# Mutating a minibinder against a DUF1854 protein

The target is a DUF1854 domain-containing protein from Bacillota.

Target sequence: MKVPYIQGDNAKIERADLTHVNVTMYDGRKFENVQPRRLFPISGLRKYITLLDSEEKEVAIIRNLDTLMEDSKNAVDQCLNQYYLVPKIIRLYEIKEISGNINMHVLTDKGERKFEIWHRYNDIKIIHGTRMLFRDTADNRYEIEDIDKLDKVSRTKLATFI

Starting binder: MYFFKKNFEALEKYFERFFDKDDSSSSSDRKEIKKLYEMMLKAAESGNFEAFFFLERALQKFAEKLDKQ

Backbone model:
Amino acid sequence: MKVPYIQGDNAKIERADLTHVNVTMYDGRKFENVQPRRLFPISGLRKYITLLDSEEKEVAIIRNLDTLMEDSKNAVDQCLNQYYLVPKIIRLYEIKEISGNINMHVLTDKGERKFEIWHRYNDIKIIHGTRMLFRDTADNRYEIEDIDKLDKVSRTKLATFI
Amino acid sequence: MYFFKKNFEALEKYFERFFDKDDSSSSSDRKEIKKLYEMMLKAAESGNFEAFFFLERALQKFAEKLDKQ
Repeated sequence: MKVPYIQGDNAKIERADLTHVNVTMYDGRKFENVQPRRLFPISGLRKYITLLDSEEKEVAIIRNLDTLMEDSKNAVDQCLNQYYLVPKIIRLYEIKEISGNINMHVLTDKGERKFEIWHRYNDIKIIHGTRMLFRDTADNRYEIEDIDKLDKVSRTKLATFI
Repeated sequence: MYFFKKNFEALEKYFERFFDKDDSSSSSDRKEIKKLYEMMLKAAESGNFEAFFFLERALQKFAEKLDKQ
């Protein structure tokens, strides 16, 4: 079955978090906590934006972002900007506490990163039980998209740290 | 290339919407799209950013063509 196209006259889109939106179709269908992603991330920044559910299945497509109502366009733009800015952690090589600070060594979609986190409760955020956001001491951000999709070694290292 | 691999899967799913498995008239478009995907994957694996950019743009134009049918 074909997924719906979204345009300015058939849906309202509101930001749900850093990289996710809630969609209310005017026909009554709702898609909550879906992630906008560019189908053509290098050549086509404003056309063919797919909306993915938590299983990364496509639920809707925006053919042209500029046809959306201003508030909906801004919600999607903000989420796209954050998604492509924030490195996605694929593998956790090391997490340890040194002198009260948390030191992490990770592989991300943008390469390896080593960083420090000062405030466990302020700088590590768990969202909906499976997603994590990290802020390092230089105010850079990193994301685990889904803890349950990490390899077992990475999950174990993360779990011992709570 | 983890970024390109995830994006490639999304592209493949998007283009599947235009092809009925029983429609023989779409077989040449399906072949062309698959060829472009394979060339894009090769470009990404070799670090050939310029080739990847041109191939991605070709796929975008193909999507625009199919949308008008």

All structures and binding effects here are computed estimates that only experiments could confirm.

Mutant 1. Given E9K+Q60L, the binder is expected to bind better than the starting design. Position 9, in a loop, makes no steady target contact as either residue. On helix 4, Leu60 gives up glutamine's hydrogen bond to target Ser43 and rests against Phe40, Ser43 and Tyr48. Leucine plausibly suits this aromatic patch, though the pairing prevents separate credit. This mutant becomes the incumbent.

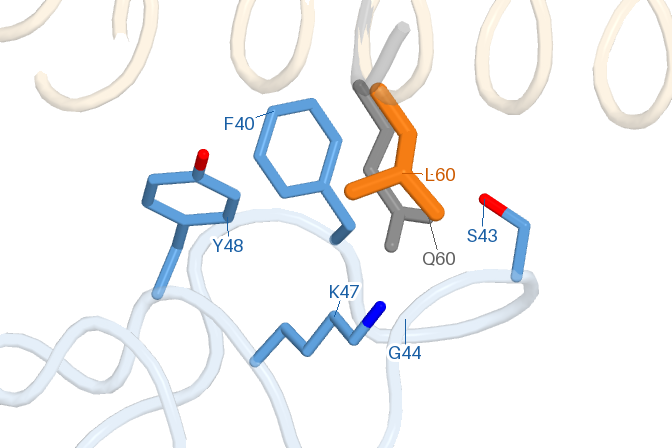
Q60L beside target Phe40, Ser43 and Tyr48, with the old side chain gray, the new one orange and target residues blue. Here and below, any dashes link polar atoms that lie close in one sampled model; only those that persist from model to model count as bonds in the text.

Mutant 2. The Y14F form is predicted to grip the target more tightly than the incumbent. On helix 2, Phe14 keeps tyrosine's contacts with target Leu39, Tyr48 and Ile61 and adds Phe40. Its hydrogen bond to target Tyr5 goes with the hydroxyl, and the binder's Asp67 now makes one instead. This greasy site seems to prefer a plain ring. Y14F carries forward.

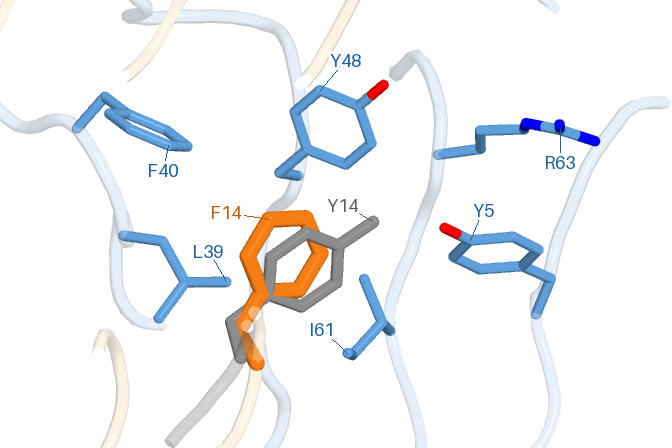
Y14F among target Tyr5, Leu39, Phe40, Tyr48 and Ile61.

Mutant 3. D67A is expected to weaken the complex greatly. Asp67, on helix 4, hydrogen-bonds to target Tyr5 and Tyr48 and forms a salt bridge with Arg63. Alanine can do neither and only grazes the last two, which probably explains the loss. Asp67 stays.

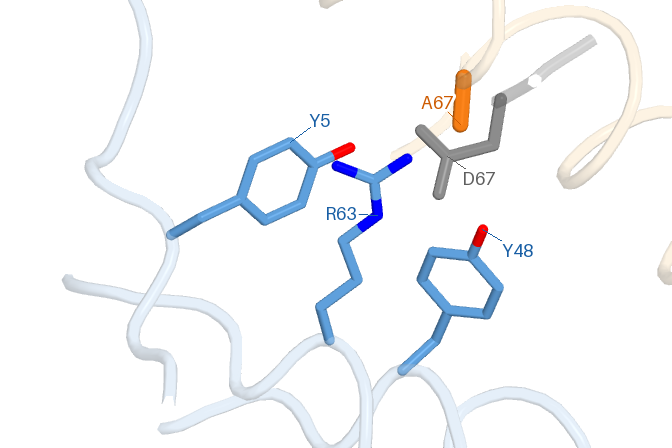
D67A facing target Tyr5, Tyr48 and Arg63.

Mutant 4. With R17Y, predicted binding falls far short of the incumbent's. Arg17 reaches from helix 2 to the target's N-terminal stretch, lying against Lys2 and Tyr5 and hydrogen-bonding to Lys2, Tyr5 and the Val3 backbone. Tyrosine keeps only a contact with Lys2, and the pose shifts. A stiff ring apparently cannot replace arginine's long, flexible hydrogen-bond donor.

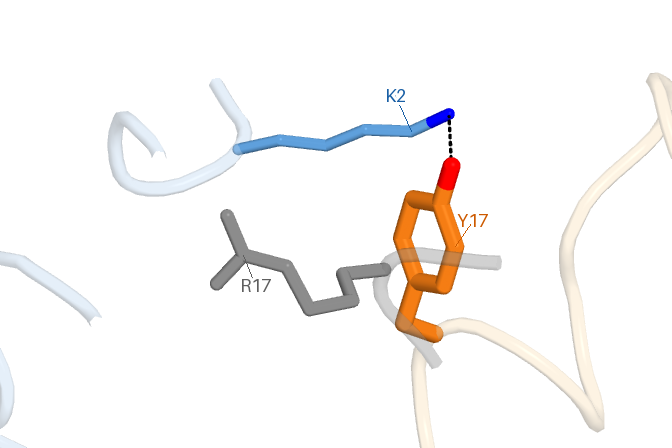
R17Y near target Lys2, with the old binder overlaid on the new pose.

Mutant 5. The R17M+E56F+A63Y form is modelled as gripping far less tightly, and no reliable placement on the target emerges. It removes Arg17's polar tip along with the carboxylate of Glu56, on helix 4, which hydrogen-bonds to the backbone of target Ile42 and Ser43 and to the serine side chain. It also adds bulk where Ala63 just brushes target Phe40 and Tyr48. Any of these could be responsible.

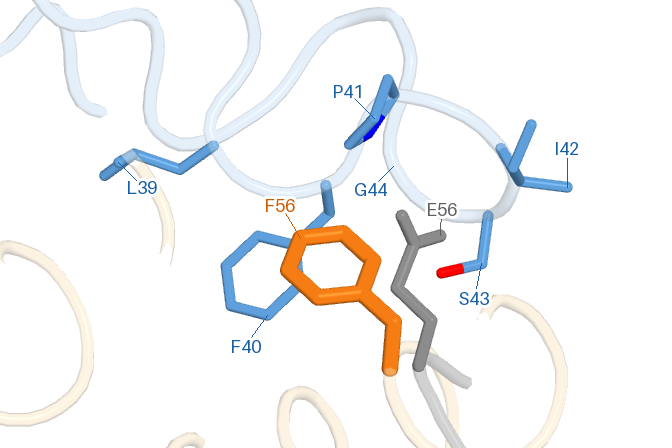
E56F by target residues Leu39 to Gly44, with the mutant overlaid on the earlier pose.

Mutant 6. N7W+E56H is expected to weaken the complex. On helix 1, Trp7 preserves asparagine's hydrogen bond to the target's Leu39 backbone and adds contact with Pro41. His56 still bonds to target Ser43 but loses the backbone bonds to Ile42 and Ser43. That loss may outweigh the extra packing, although neither mutation is tested alone.

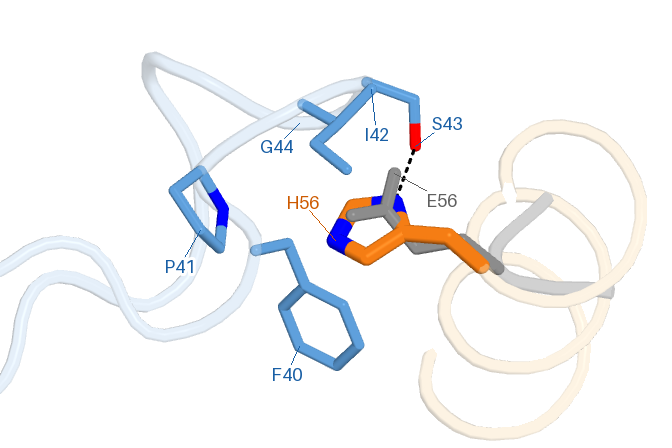
E56H against target residues Phe40 to Gly44, with the old binder overlaid on the new pose.

Mutant 7. Given L11P+R17H+E56S, the binder is expected to trail the incumbent badly, and its position on the target is uncertain. Proline constrains the loop where Leu11 lay against target Leu39 and Phe40, while histidine and serine shorten two hydrogen-bonding side chains. The damage cannot be apportioned.

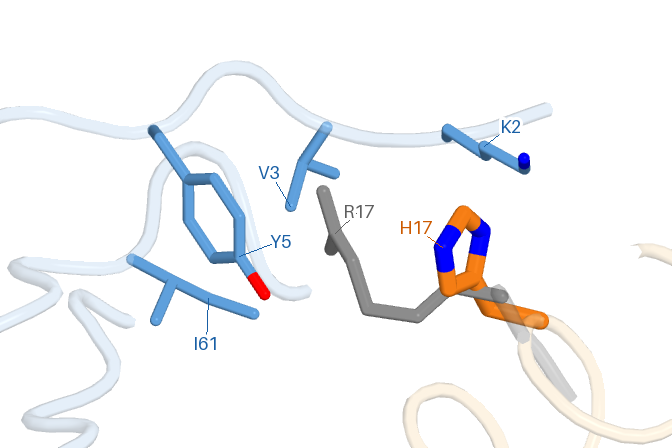
R17H near target Lys2, Val3, Tyr5 and Ile61, with the mutant overlaid on the earlier pose.

Mutant 8. The F18Y form has a looser predicted grip. Phe18, on helix 2, hardly reaches target Tyr5, whereas the new hydroxyl hydrogen-bonds to it. Meanwhile, the binder's Asp67 loses its own bond to Tyr5, and Arg17 loses packing against target Lys2. The added hydrogen bond may simply displace a more useful one.

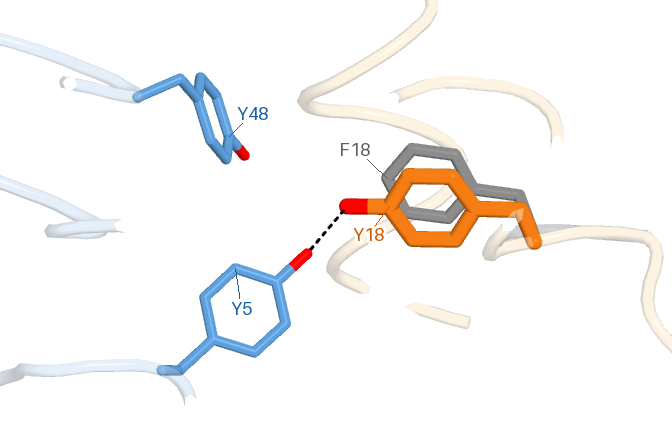
F18Y beside target Tyr5 and Tyr48.

Mutant 9. R57Q is expected to leave the complex about as strong as before. Both side chains lean from helix 4 against target Ser43, so the positive charge seems to contribute little. The incumbent keeps Arg57.

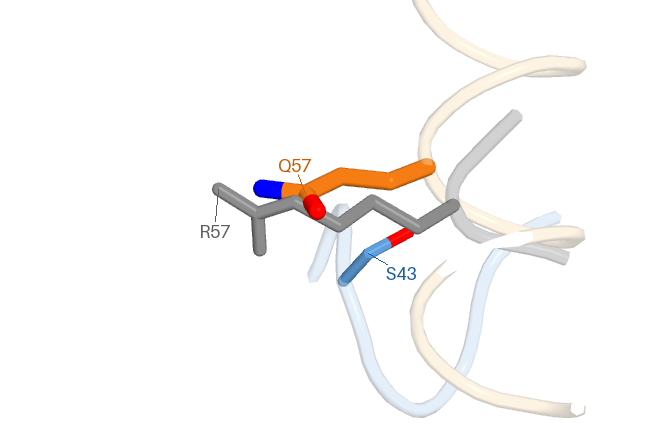
R57Q next to target Ser43.

Mutant 10. With F15L, the binder should roughly equal the incumbent in predicted binding. Phe15, on helix 2, touches target Phe40, while leucine has no lasting contact. Either the ring matters little or new contacts elsewhere, such as binder Lys13 against target Glu58, compensate. The mutation is not kept.

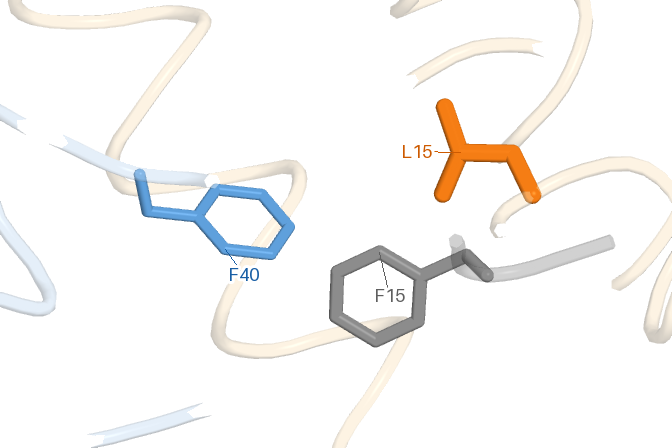
F15L near target Phe40.

Mutant 11. The F14V+E64I form is predicted to hold the target far more weakly, with no dependable pose. Valine is probably too small to span target Leu39, Phe40, Tyr48 and Ile61 as Phe14 does. Isoleucine also rules out the salt bridge from Glu64, on helix 4, to target Lys47, so the blame may be shared.

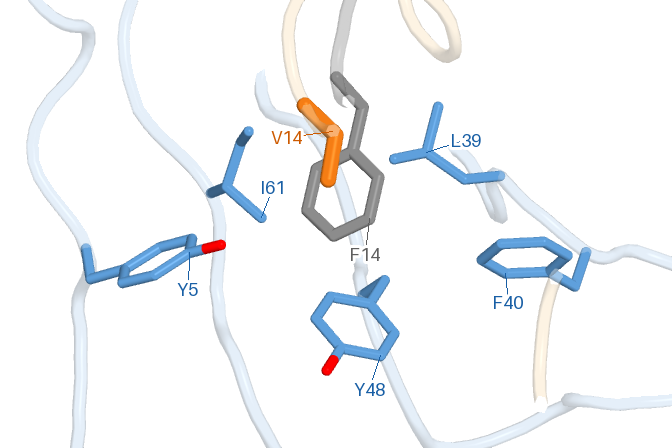
F14V among target Tyr5, Leu39, Phe40, Tyr48 and Ile61.

Mutant 12. E56Y is expected to weaken the complex severely, leaving no trustworthy placement. Here position 56 changes alone. A carboxylate is well suited to accepting hydrogen bonds from the backbone of target Ile42 and Ser43, and a bulky phenol presumably cannot fit that loop in the same way.

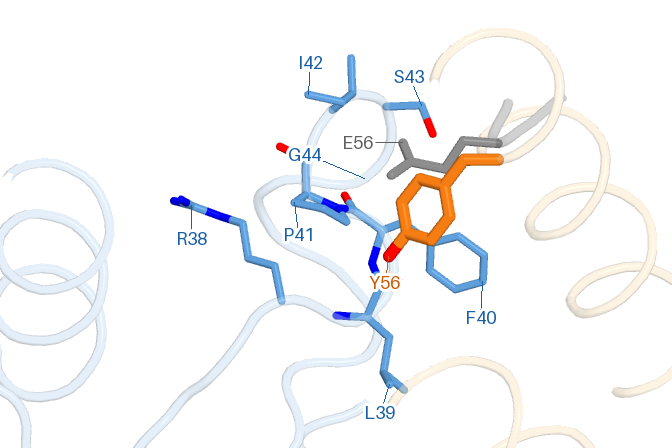
E56Y by target residues Arg38 to Gly44, with the mutant overlaid on the earlier pose.

Mutant 13. Given R17W+E56M, expected binding is far below the incumbent's, and the binder again finds no convincing pose. Largely hydrophobic side chains replace the charged groups that bonded to the backbone of target Val3, Ile42 and Ser43. Leaving those polar partners unsatisfied is a likely cost at either site.

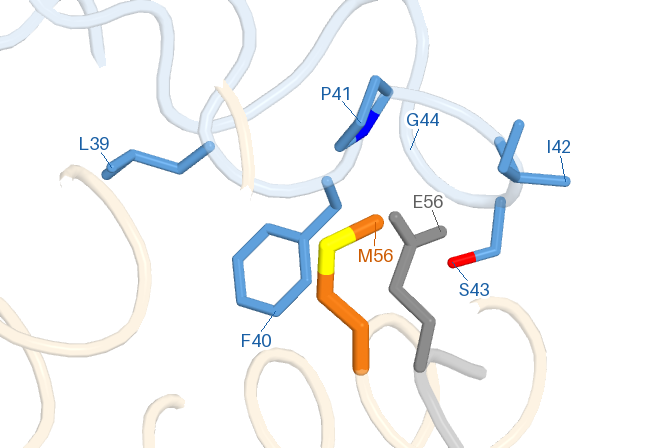
E56M by target residues Leu39 to Gly44, with the mutant overlaid on the earlier pose.

Mutant 14. The D67N form is computed to grip less tightly. Asparagine retains the hydrogen bonds to target Tyr5 and Tyr48 but can only rest against Arg63, with no salt bridge. The drop is milder than with alanine, suggesting that both the hydrogen bonds and the negative charge count.

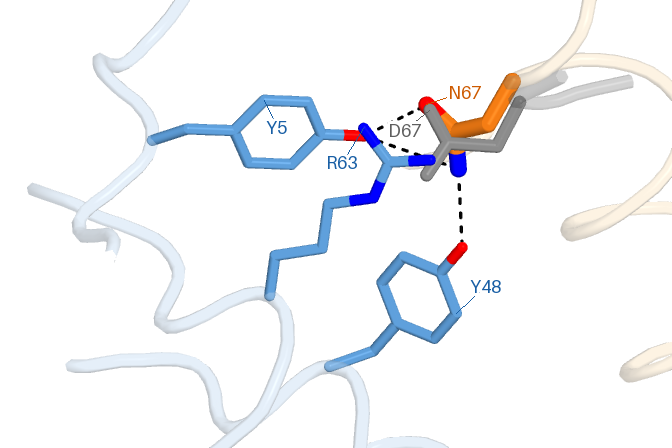
D67N facing target Tyr5, Tyr48 and Arg63.

Mutant 15. L11G is expected to weaken the complex. Leu11's packing against target Leu39 and Phe40 gives way to glancing contact with Leu39 and Glu58. The backbones of binder Glu12 and Lys13 gain hydrogen bonds to target Glu58, but in this setting they apparently do not repay the lost packing.

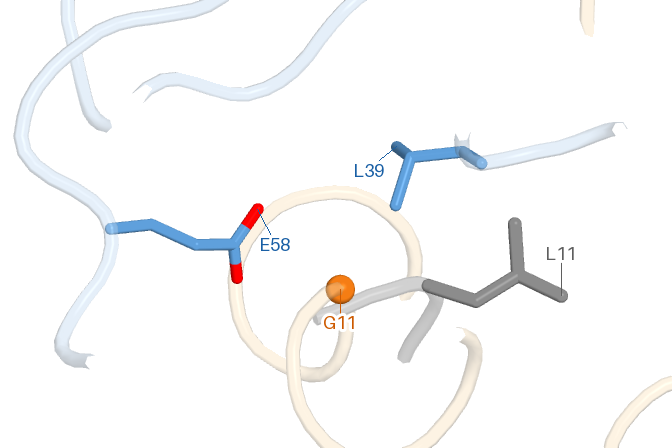
L11G near target Leu39 and Glu58, with the old binder overlaid on the new pose.

Mutant 16. With K6R+D67M, predicted binding falls well below the incumbent's, and no pose is credible. Lys6, on helix 1, forms a salt bridge with target Glu56 while sitting near the like-charged Arg37, and arginine preserves its charge. Methionine removes Asp67's polar contacts, the likelier cause given the other mutations there.

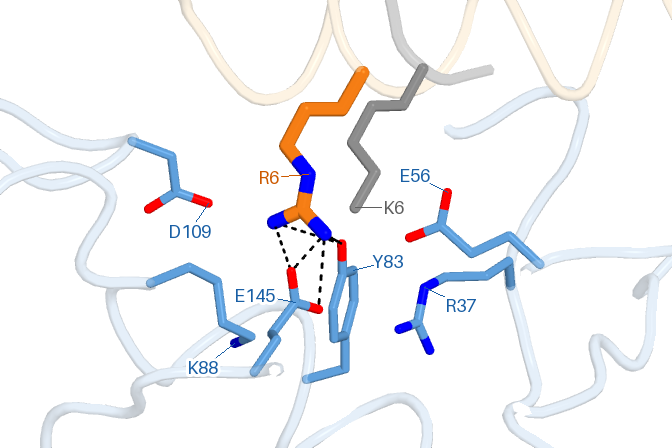
K6R with target Arg37, Glu56, Tyr83, Lys88, Asp109 and Glu145.

Mutant 17. The E56D form is predicted to grip more tightly. Aspartate keeps the contacts with target Phe40 and Ile42 and the hydrogen bonds to Ile42 and Ser43, and the binder's backbone adds another to Ser43. The shorter acid may draw helix 4 closer to this loop. Elsewhere, binder Asn7 trades its bond to target Leu39 for one to Arg37. E56D joins the incumbent.

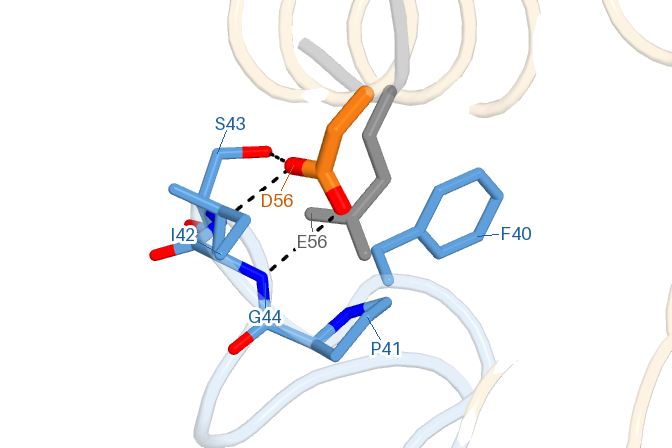
E56D against target residues Phe40 to Gly44, with the old binder overlaid on the new pose.

Mutant 18. K6R+N7L+L11G is expected to strengthen the complex. The pose shifts, and Arg6, no longer beside target Arg37, lies against Tyr83 and Arg141 and hydrogen-bonds to Tyr83, Asp139 and Asn140. Leu7 exchanges asparagine's bond to target Arg37 for packing on Pro41, while Gly11 makes little contact. L11G was unfavorable alone, but its flexibility may now help helix 1 resettle. No mutation earns sole credit, and all three carry forward.

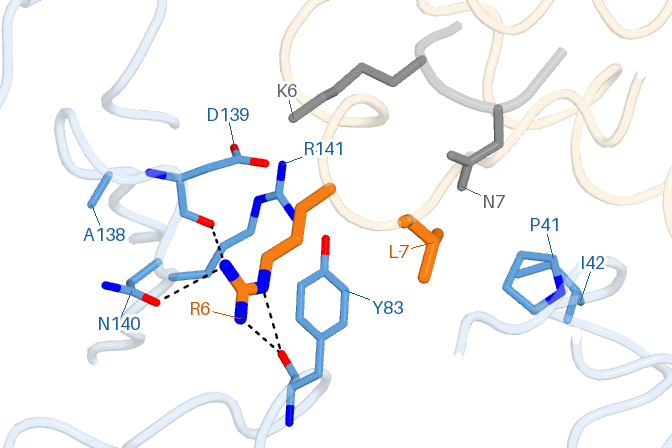
K6R+N7L near target Pro41, Tyr83, Asp139, Asn140 and Arg141, with the old binder overlaid on the new pose.

Mutant 19. Given F53A, the binder is expected to roughly match the incumbent. Alanine still touches target Ile42 from helix 4, and the binder's Phe49 picks up contacts with target Ile42 and Ile127, perhaps covering for the missing ring. The incumbent is retained.

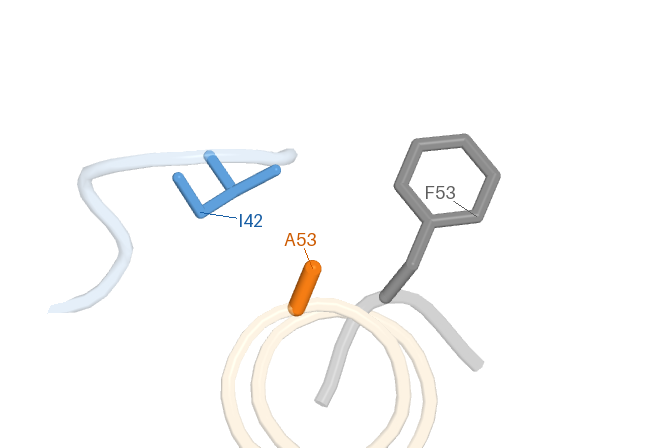
F53A beside target Ile42.

The best design is mutant 18, which carries K6R+N7L+E9K+L11G+Y14F+E56D+Q60L. It has a confidently modelled interface and is predicted to bind far better than the starting design.

Best binder: MYFFKRLFKAGEKFFERFFDKDDSSSSSDRKEIKKLYEMMLKAAESGNFEAFFFLDRALLKFAEKLDKQ

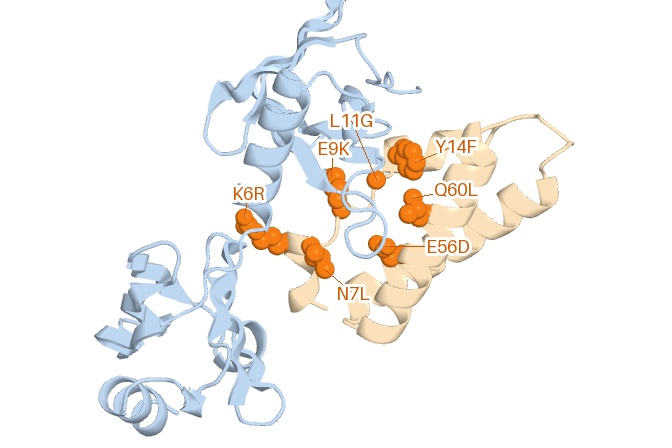
The whole final complex, with the target pale blue, the binder pale orange and side chains that differ from the start as orange spheres.

For this target, the predictions favor a hydrophobic patch secured by charged side chains. Binder Phe14 covers target Leu39, Phe40, Tyr48 and Ile61, with Leu60 alongside. Position 56 wants an acid, preferably aspartate, for the backbone of target Ile42 and Ser43. Position 67 wants aspartate to engage target Tyr5, Tyr48 and Arg63, and position 17 wants arginine to reach the target's N-terminal stretch. Arg6, Leu7 and Gly11 are favored as a set, with Arg6 reaching target Tyr83 and the Asp139 to Arg141 segment.

The predictions argue against aromatic or hydrophobic replacements at binder positions 17 and 56, neutralizing Asp67, adding a hydroxyl at 14 or 18, and removing Leu11's side chain in isolation. Shrinking Phe14 is also suspect, though it was tried only alongside another mutation. Positions 15, 53 and 57 each tolerate the smaller side chain tried there and look like the places with room to vary.